Minibinder edits against a PaaI family thioesterase

The target is a PaaI family thioesterase from Pseudomonadota.

Target sequence: MSLADTLADIRRRNDWALLPQAVPFAHMLGLRVDVRGESLTCVLPYEPSLIGNPVLPALHGGAVGGFMECAGILHMLWSTDAQSIPKTINFGIDYLLSCRAQDTFANVYVVKLGKRVSNLRIEAWQTTPDKPVVVATMNLLMR

Starting binder: MKAVDYFEMLVERAKDPLKKEAYKHALKIIKALSKKHGVDEFEEEELKKMKLAFKNIPITQNEKLKRIRFTAKDIEKDD

Modelled complex:
Amino acid sequence: MSLADTLADIRRRNDWALLPQAVPFAHMLGLRVDVRGESLTCVLPYEPSLIGNPVLPALHGGAVGGFMECAGILHMLWSTDAQSIPKTINFGIDYLLSCRAQDTFANVYVVKLGKRVSNLRIEAWQTTPDKPVVVATMNLLMR
Amino acid sequence: MKAVDYFEMLVERAKDPLKKEAYKHALKIIKALSKKHGVDEFEEEELKKMKLAFKNIPITQNEKLKRIRFTAKDIEKDD
Repeated sequence: MSLADTLADIRRRNDWALLPQAVPFAHMLGLRVDVRGESLTCVLPYEPSLIGNPVLPALHGGAVGGFMECAGILHMLWSTDAQSIPKTINFGIDYLLSCRAQDTFANVYVVKLGKRVSNLRIEAWQTTPDKPVVVATMNLLMR
Repeated sequence: MKAVDYFEMLVERAKDPLKKEAYKHALKIIKALSKKHGVDEFEEEELKKMKLAFKNIPITQNEKLKRIRFTAKDIEKDD
């Protein structure tokens, strides 16, 4: 089954819990999405294998960075009719605080929805969305 | 291609000791996640994004602000 067919099935059934499986990196990370009304929250569930610094402890920055990029992609697949995974044009990420050994959540804000390029802000948080631990910006080439 | 195989190759070929250790750590994580979630085949573009995410992301040990930026050109670049 092609990716386009998979996305069409998910969209037709509103079965958004399956959306991360359509993006292999998101699937490998174990990402979930929580769709409530007109919003989507992306979740990186904690597991011990995600630990990068065992002393703190803290999640590996690469896992968190991958999560943030995937969150932007999943949001665009959820909110648009894209037939393929958008390509990352660029990605910037600021690690503000260490991500502790717990679940991490991301909210995605579409700063600009262009004809071919979407500009996103992603905010990851662990306790409250008012105090993000990581923030990112990205431009995606919509295909 | 399997992400485990790709990262094993990165570990083997890395000349910079810091990059080699970063890839070894990434390999451990990827092996555990791929096994747990049953996902092991990736397109080349996705593997390169995984490489960049795990290679260039510093571990914030002292809660100090760290800023990282990369582009599509960085995705295609060296190890």

All structures and binding effects here are computed, not measured.

What does A53->H do in the binder's third helix? It comes out ahead in the prediction and becomes the baseline. Alanine only grazes target G62 and G66. Histidine lies against target F25, G62, G65, G66 and F91, and hydrogen bonds to E69 and the G66 backbone. The glycines probably leave a hollow that suits a ring with polar edges.

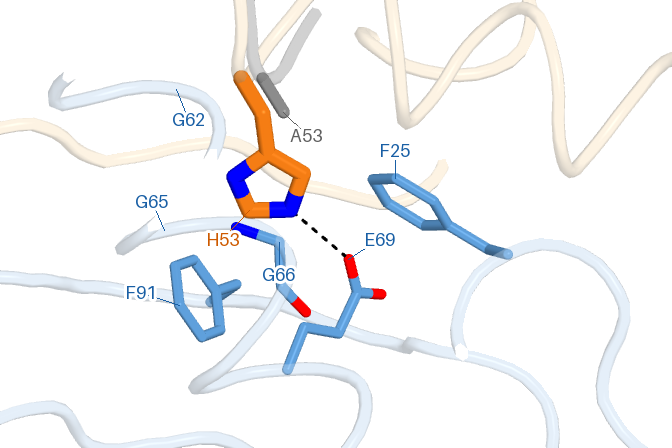
A53->H, with the old side chain gray, the new one orange and target F25, G62, G65, G66, E69 and F91 blue. These views use one predicted model apiece and draw its polar contacts as dashes; the text goes by what most predictions agree on, which may be fewer bonds.

How does L33->M/L65->A fare? The prediction is about level, and the baseline stays. In the second helix, methionine meets the same target residues as leucine: M28, L29, E47 and L50. Alanine in the loop before the binder's strand gives up most of the contact with target L96, which suggests that contact matters little.

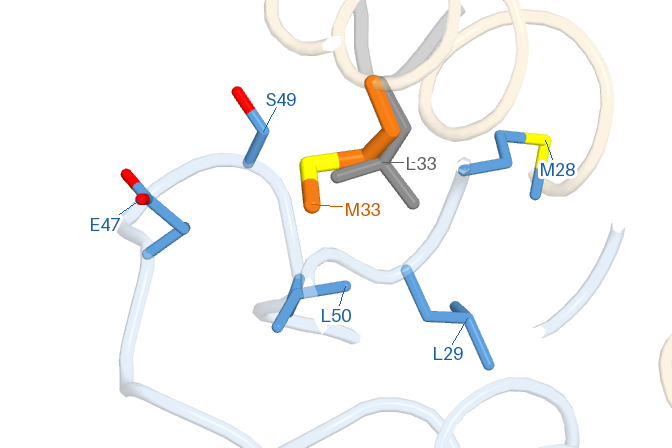
L33->M beside target M28, L29, E47, S49 and L50.

What comes of I57->G in the third helix? This candidate ties with the baseline and is set aside. Isoleucine skims target H60, while glycine also lies loosely near G61, G62 and Y95. Binder P58 gains a backbone hydrogen bond with target G61, and binder I59 reaches target G52, without a clear predicted benefit.

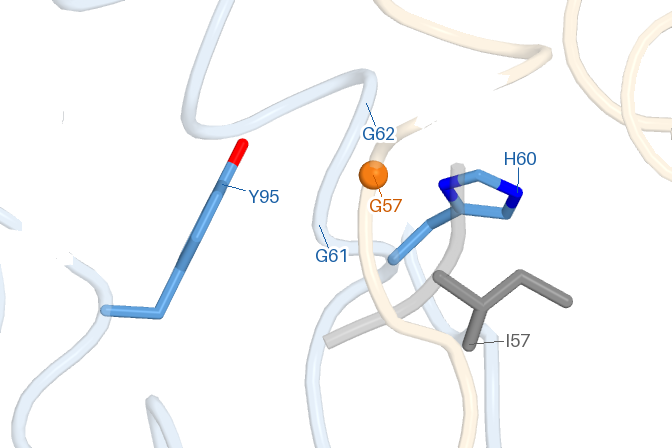
I57->G near target H60, G61, G62 and Y95.

And N56->H, one position earlier? It makes no real predicted difference and is not kept. Asparagine only brushes target H60 and G62, and histidine brushes H60, so neither is much engaged.

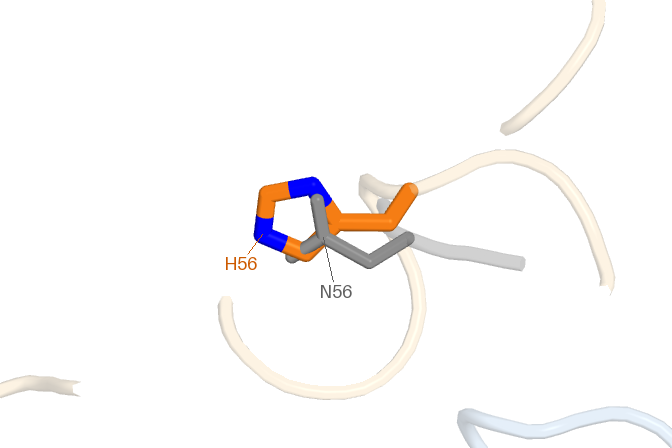
N56->H, with no target residue close enough to draw.

What happens with V39->I/I57->M? The pair comes out even, leaving the baseline in place. In the loop after the second helix, isoleucine covers target P24, H27 and M28 just as the similarly branched valine does. Binder position 57 remains at the fringe of target H60.

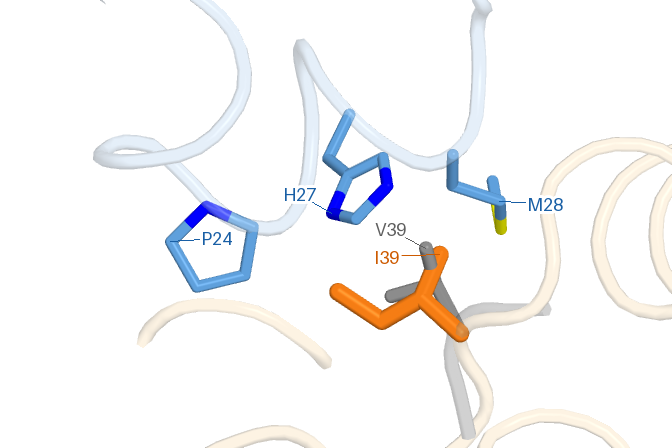
V39->I beside target P24, H27 and M28.

Where does N56->Y/A72->V land? It lands level in the prediction, and neither edit is kept. Tyrosine still hardly reaches target H60. In the fourth helix, valine retains alanine's contact and backbone hydrogen bond with target I89, a bond that needs no particular side chain.

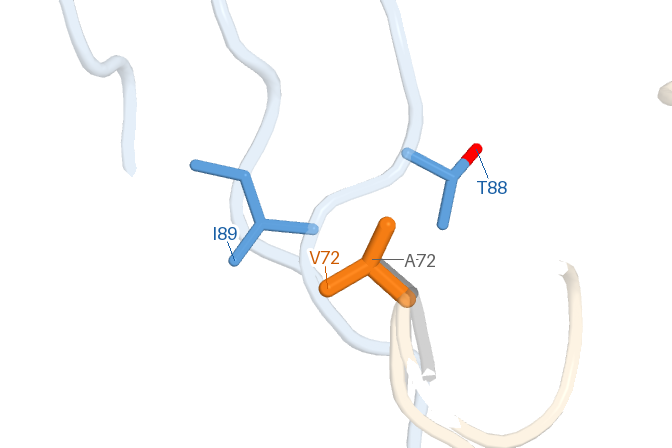
A72->V beside target T88 and I89.

How does K49->R/L65->P compare? The prediction hardly moves, so the baseline stands. Arginine in the third helix preserves lysine's positive charge and its salt bridge to target E69. Proline in the loop rests on target L96, as leucine does.

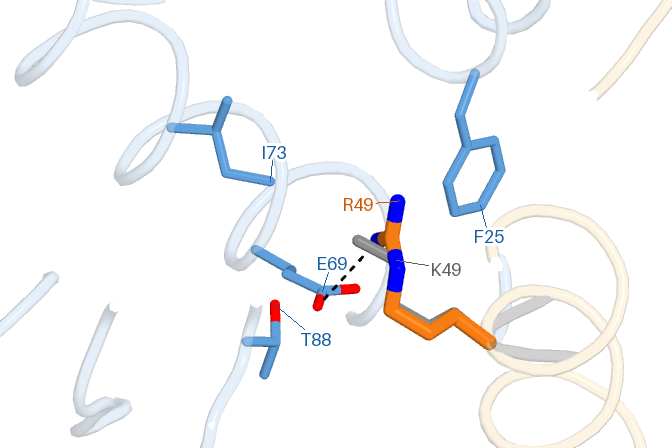
K49->R with target F25, E69, I73 and T88.

What does I68->M/R69->L do in the binder's strand? It comes out neither ahead nor behind and is dropped. Methionine keeps the backbone pairing with target I93, trading contact with Y95 for F91. Leucine stays against target G92 but loses arginine's hydrogen bond to the I93 backbone and salt bridge to D94, so those links appear dispensable here.

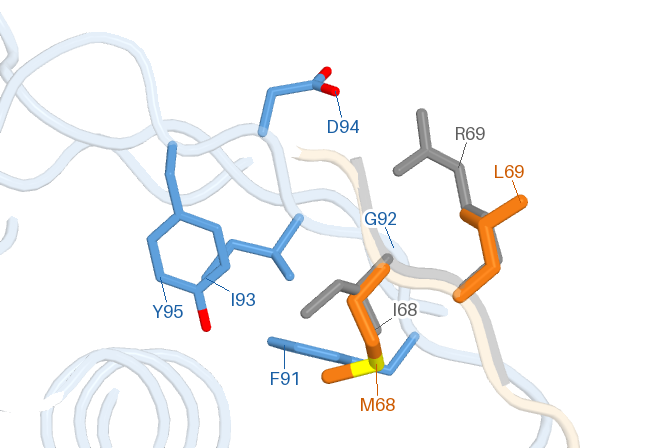
I68->M/R69->L along target F91, G92, I93, D94 and Y95.

What about E41->I, in the loop before the third helix? Predicted binding is essentially unchanged, and the baseline keeps glutamate. Charged or hydrophobic, this side chain makes only glancing contact with target P24.

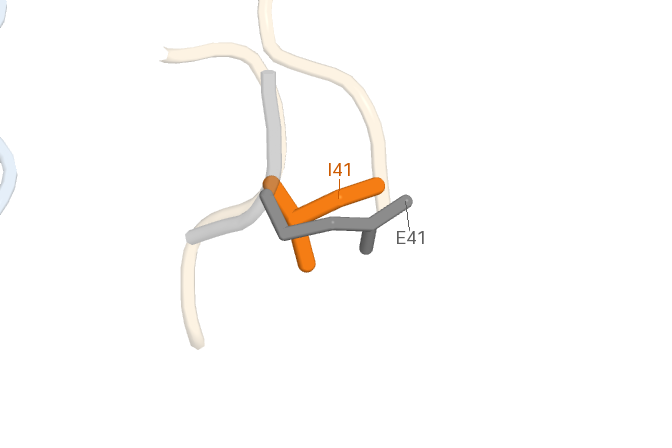
E41->I, with no target residue near enough to show.

How does K49->R/K66->V turn out? It matches the baseline and is not adopted. Arginine again holds the salt bridge to target E69. In the loop leading into the binder's strand, valine keeps both the contact and the backbone hydrogen bond with target Y95.

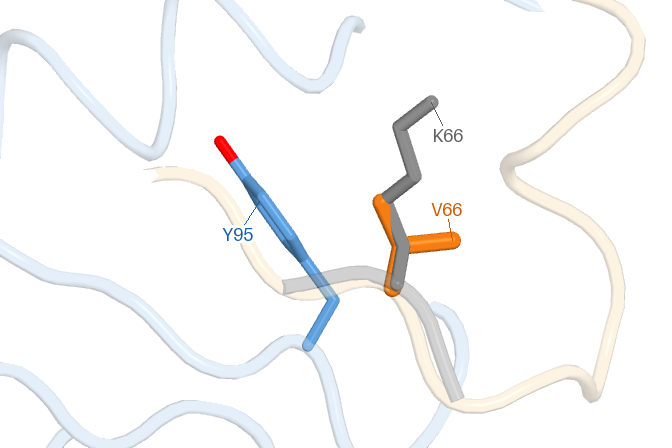
K66->V beside target Y95.

And K66->I alone? This too is level in the prediction and is left out. Isoleucine meets target Y95 as lysine and valine do. The shared backbone bond probably matters more than the charge at this position.

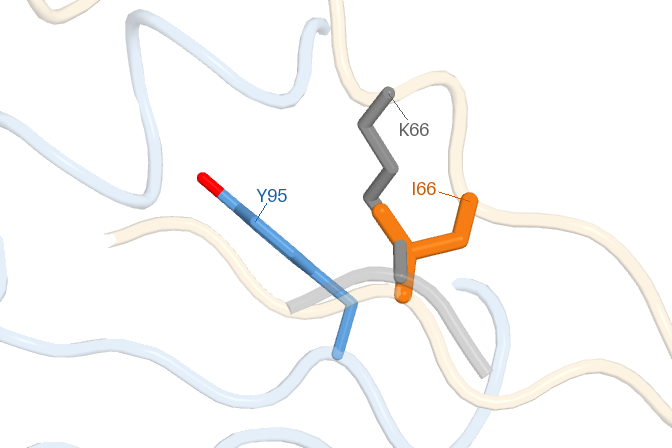
K66->I beside target Y95.

What follows from I57->G/I68->Y? The candidate comes out ahead in the prediction, and both edits enter the baseline. Tyrosine keeps isoleucine's backbone pairing with target I93 and its contacts with I93 and Y95, and adds F91. A broad ring plausibly suits this hydrophobic, partly aromatic surface. Near the glycine, binder P58 bonds to the backbone of target G61, and binder I59 settles against target G52 and H60. Glycine alone is neutral, which points to tyrosine or to the combination, but tyrosine is not tested without it.

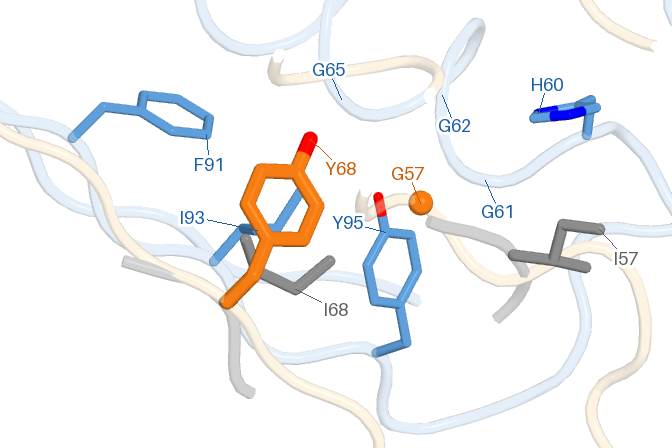
I57->G/I68->Y with target H60, G61, G62, G65, F91, I93 and Y95.

What does R69->Y do next door on the strand? It draws level, and arginine stays. In this baseline arginine only skirts target F91 and G92, whereas tyrosine lies against both and hydrogen bonds to N90. The contacts do not explain why this closer fit brings no predicted gain.

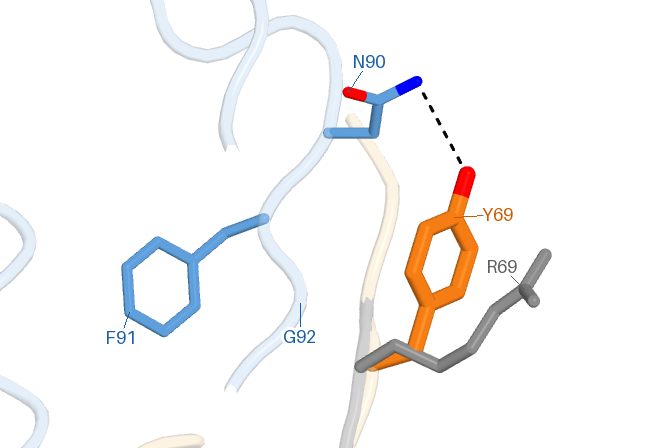
R69->Y beside target N90, F91 and G92.

How does H37->T/P58->Y fare? The prediction puts it ahead, and both edits are carried forward. At the end of the second helix, histidine touches target G30 and hydrogen bonds to the M28 backbone, while threonine simply nestles against M28. In the third helix, tyrosine gives up proline's contacts with target G61 and Y95 and only grazes H60. Nearby, however, binder T60 gains contact with target Y95, and binder Q61 bonds to the backbone of target L59. A local rearrangement may be what helps, though neither edit can be credited alone.

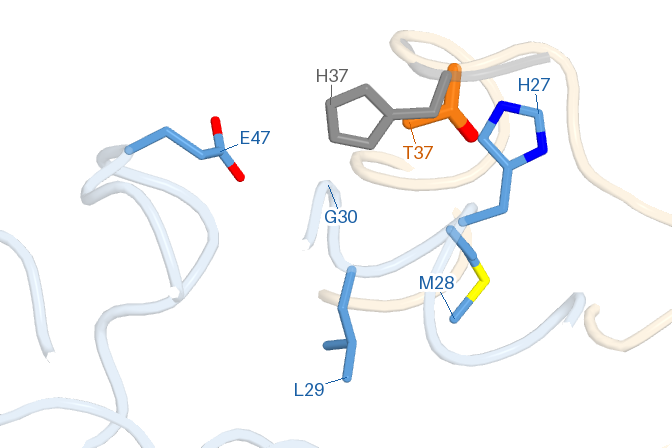
H37->T with target H27, M28, L29, G30 and E47.

What is the effect of E45->A/Y68->V? It comes out behind in the prediction and is discarded. Alanine in the third helix loses glutamate's contact with target K87. Valine keeps the backbone bond to target I93 but no longer covers F91, I93 and Y95, and binder H25 loses its hold on target G52 and H60. Valine may be too short, although either edit could contribute.

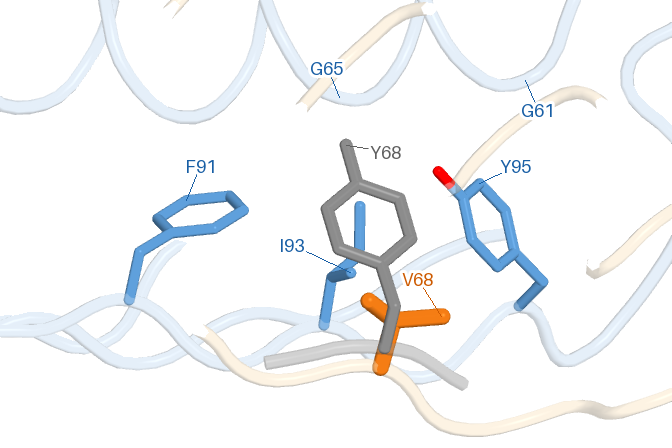
Y68->V with target G61, G65, F91, I93 and Y95.

Where does T37->F/F54->W come out? It is about even, so the baseline holds. Phenylalanine exchanges threonine's contact with target M28 for L29, G30 and E47. Tryptophan in the third helix keeps target F25, H60 and G62 and adds L29 and A63. Meanwhile binder H25 and F42 lose contact with target H60 and F25, respectively, perhaps offsetting the gains.

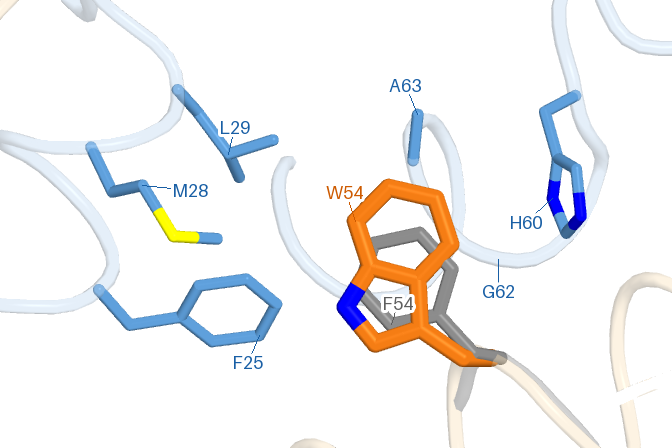
F54->W among target F25, M28, L29, H60, G62 and A63.

What does F42->M/E46->V bring? There is little predicted change, and the pair is not kept. Methionine in the loop retains target P24 and M28 but loses F25. Valine in the third helix lacks glutamate's hydrogen bond to the target F25 backbone and most of its contact with P24 and F25. Why these losses cost so little is unclear from the contacts.

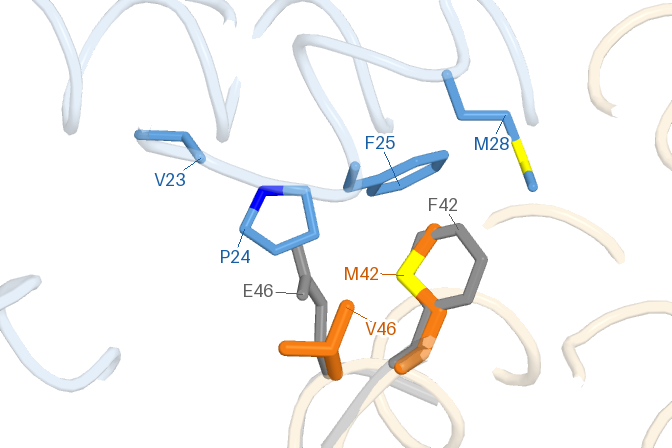
F42->M/E46->V near target V23, P24, F25 and M28.

How does Y68->R compare? It falls behind in the prediction, and tyrosine stays. The backbone bond to target I93 survives, but the side-chain contacts with F91, I93 and Y95 disappear. With only this residue edited, the likely reason is that a flexible, charged chain covers that hydrophobic surface less well than a ring.

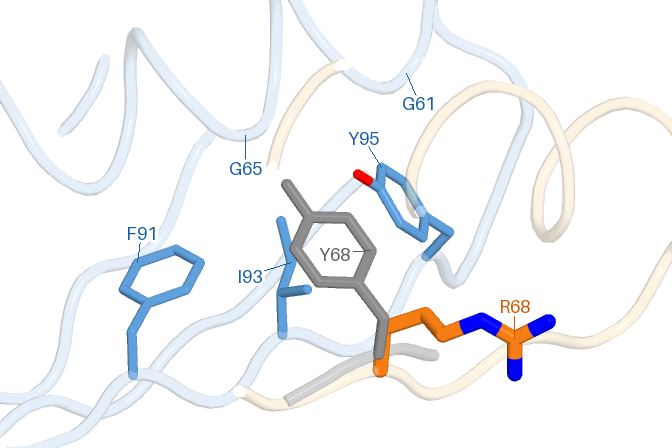
Y68->R with target G61, G65, F91, I93 and Y95.

What happens with G57->D/T71->I? The candidate comes out far behind in the prediction and is rejected. Aspartate presses against target H60, which glycine only approaches, and binder H25 and Q61 lose their hydrogen bonds to the backbones of target G52 and L59. On the binder's strand, isoleucine meets target N90 as threonine does. Earlier baselines tolerate isoleucine and methionine at binder position 57, so charge, or crowding in the rearranged surroundings, is a likelier cause than size alone. A hydrophobic side chain beside the target's polar N90 may also hurt, and the two edits are not separated.

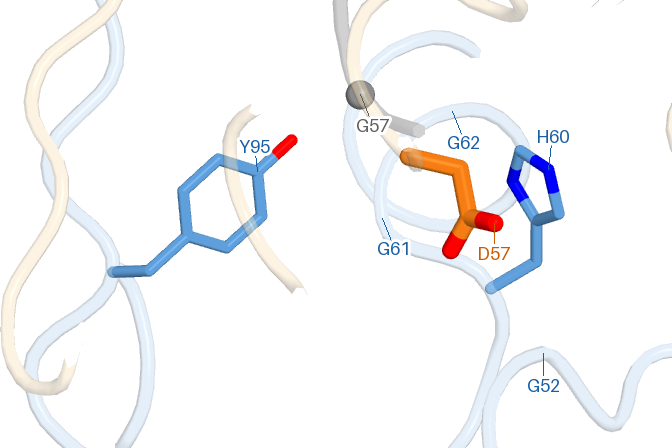
G57->D near target G52, H60, G61, G62 and Y95.

Which design is best overall? It carries A53->H/I57->G/I68->Y/H37->T/P58->Y and comes out far ahead of the start in the prediction, with a confidently modelled interface.

Final binder: MKAVDYFEMLVERAKDPLKKEAYKHALKIIKALSKKTGVDEFEEEELKKMKLHFKNGYITQNEKLKRYRFTAKDIEKDD

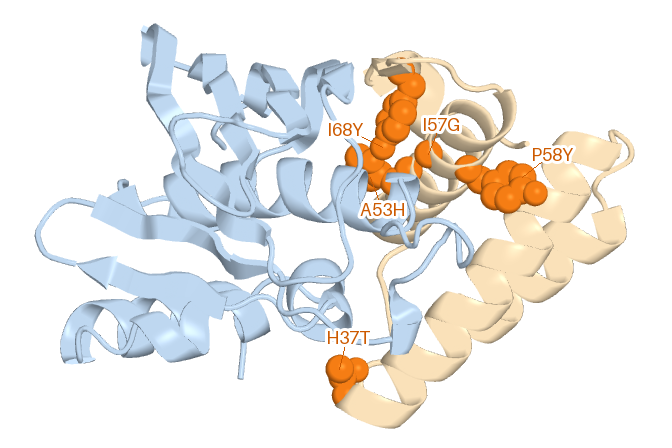
The final complex, with the target pale blue, the binder pale orange and side chains that differ from the start as orange spheres.

What does this target want from a binder? The predictions favor a strand paired with the target's own, through backbone bonds from binder positions 66, 68, 70 and 72 to target Y95, I93, F91 and I89. At binder position 68 they favor tyrosine spread over target F91, I93 and Y95, in company with glycine at binder 57. The clearest single gain is histidine at binder 53, which fills the space by the target's glycines and bonds to its E69. Threonine at binder 37 and tyrosine at 58 are favored as a pair.

Around these, the best model has hydrophobic binder residues I30, L33, V39, F42, M50 and F54 over the region of target P24, F25 and M28, while binder K36, K49 and R67 offer positive charges to target E47, E69 and D94. The edits tried at binder positions 41, 56, 65, 66 and 69 make little predicted difference. The predictions argue against arginine at binder 68 and, with the blame less certain, against E45->A/Y68->V and especially G57->D/T71->I.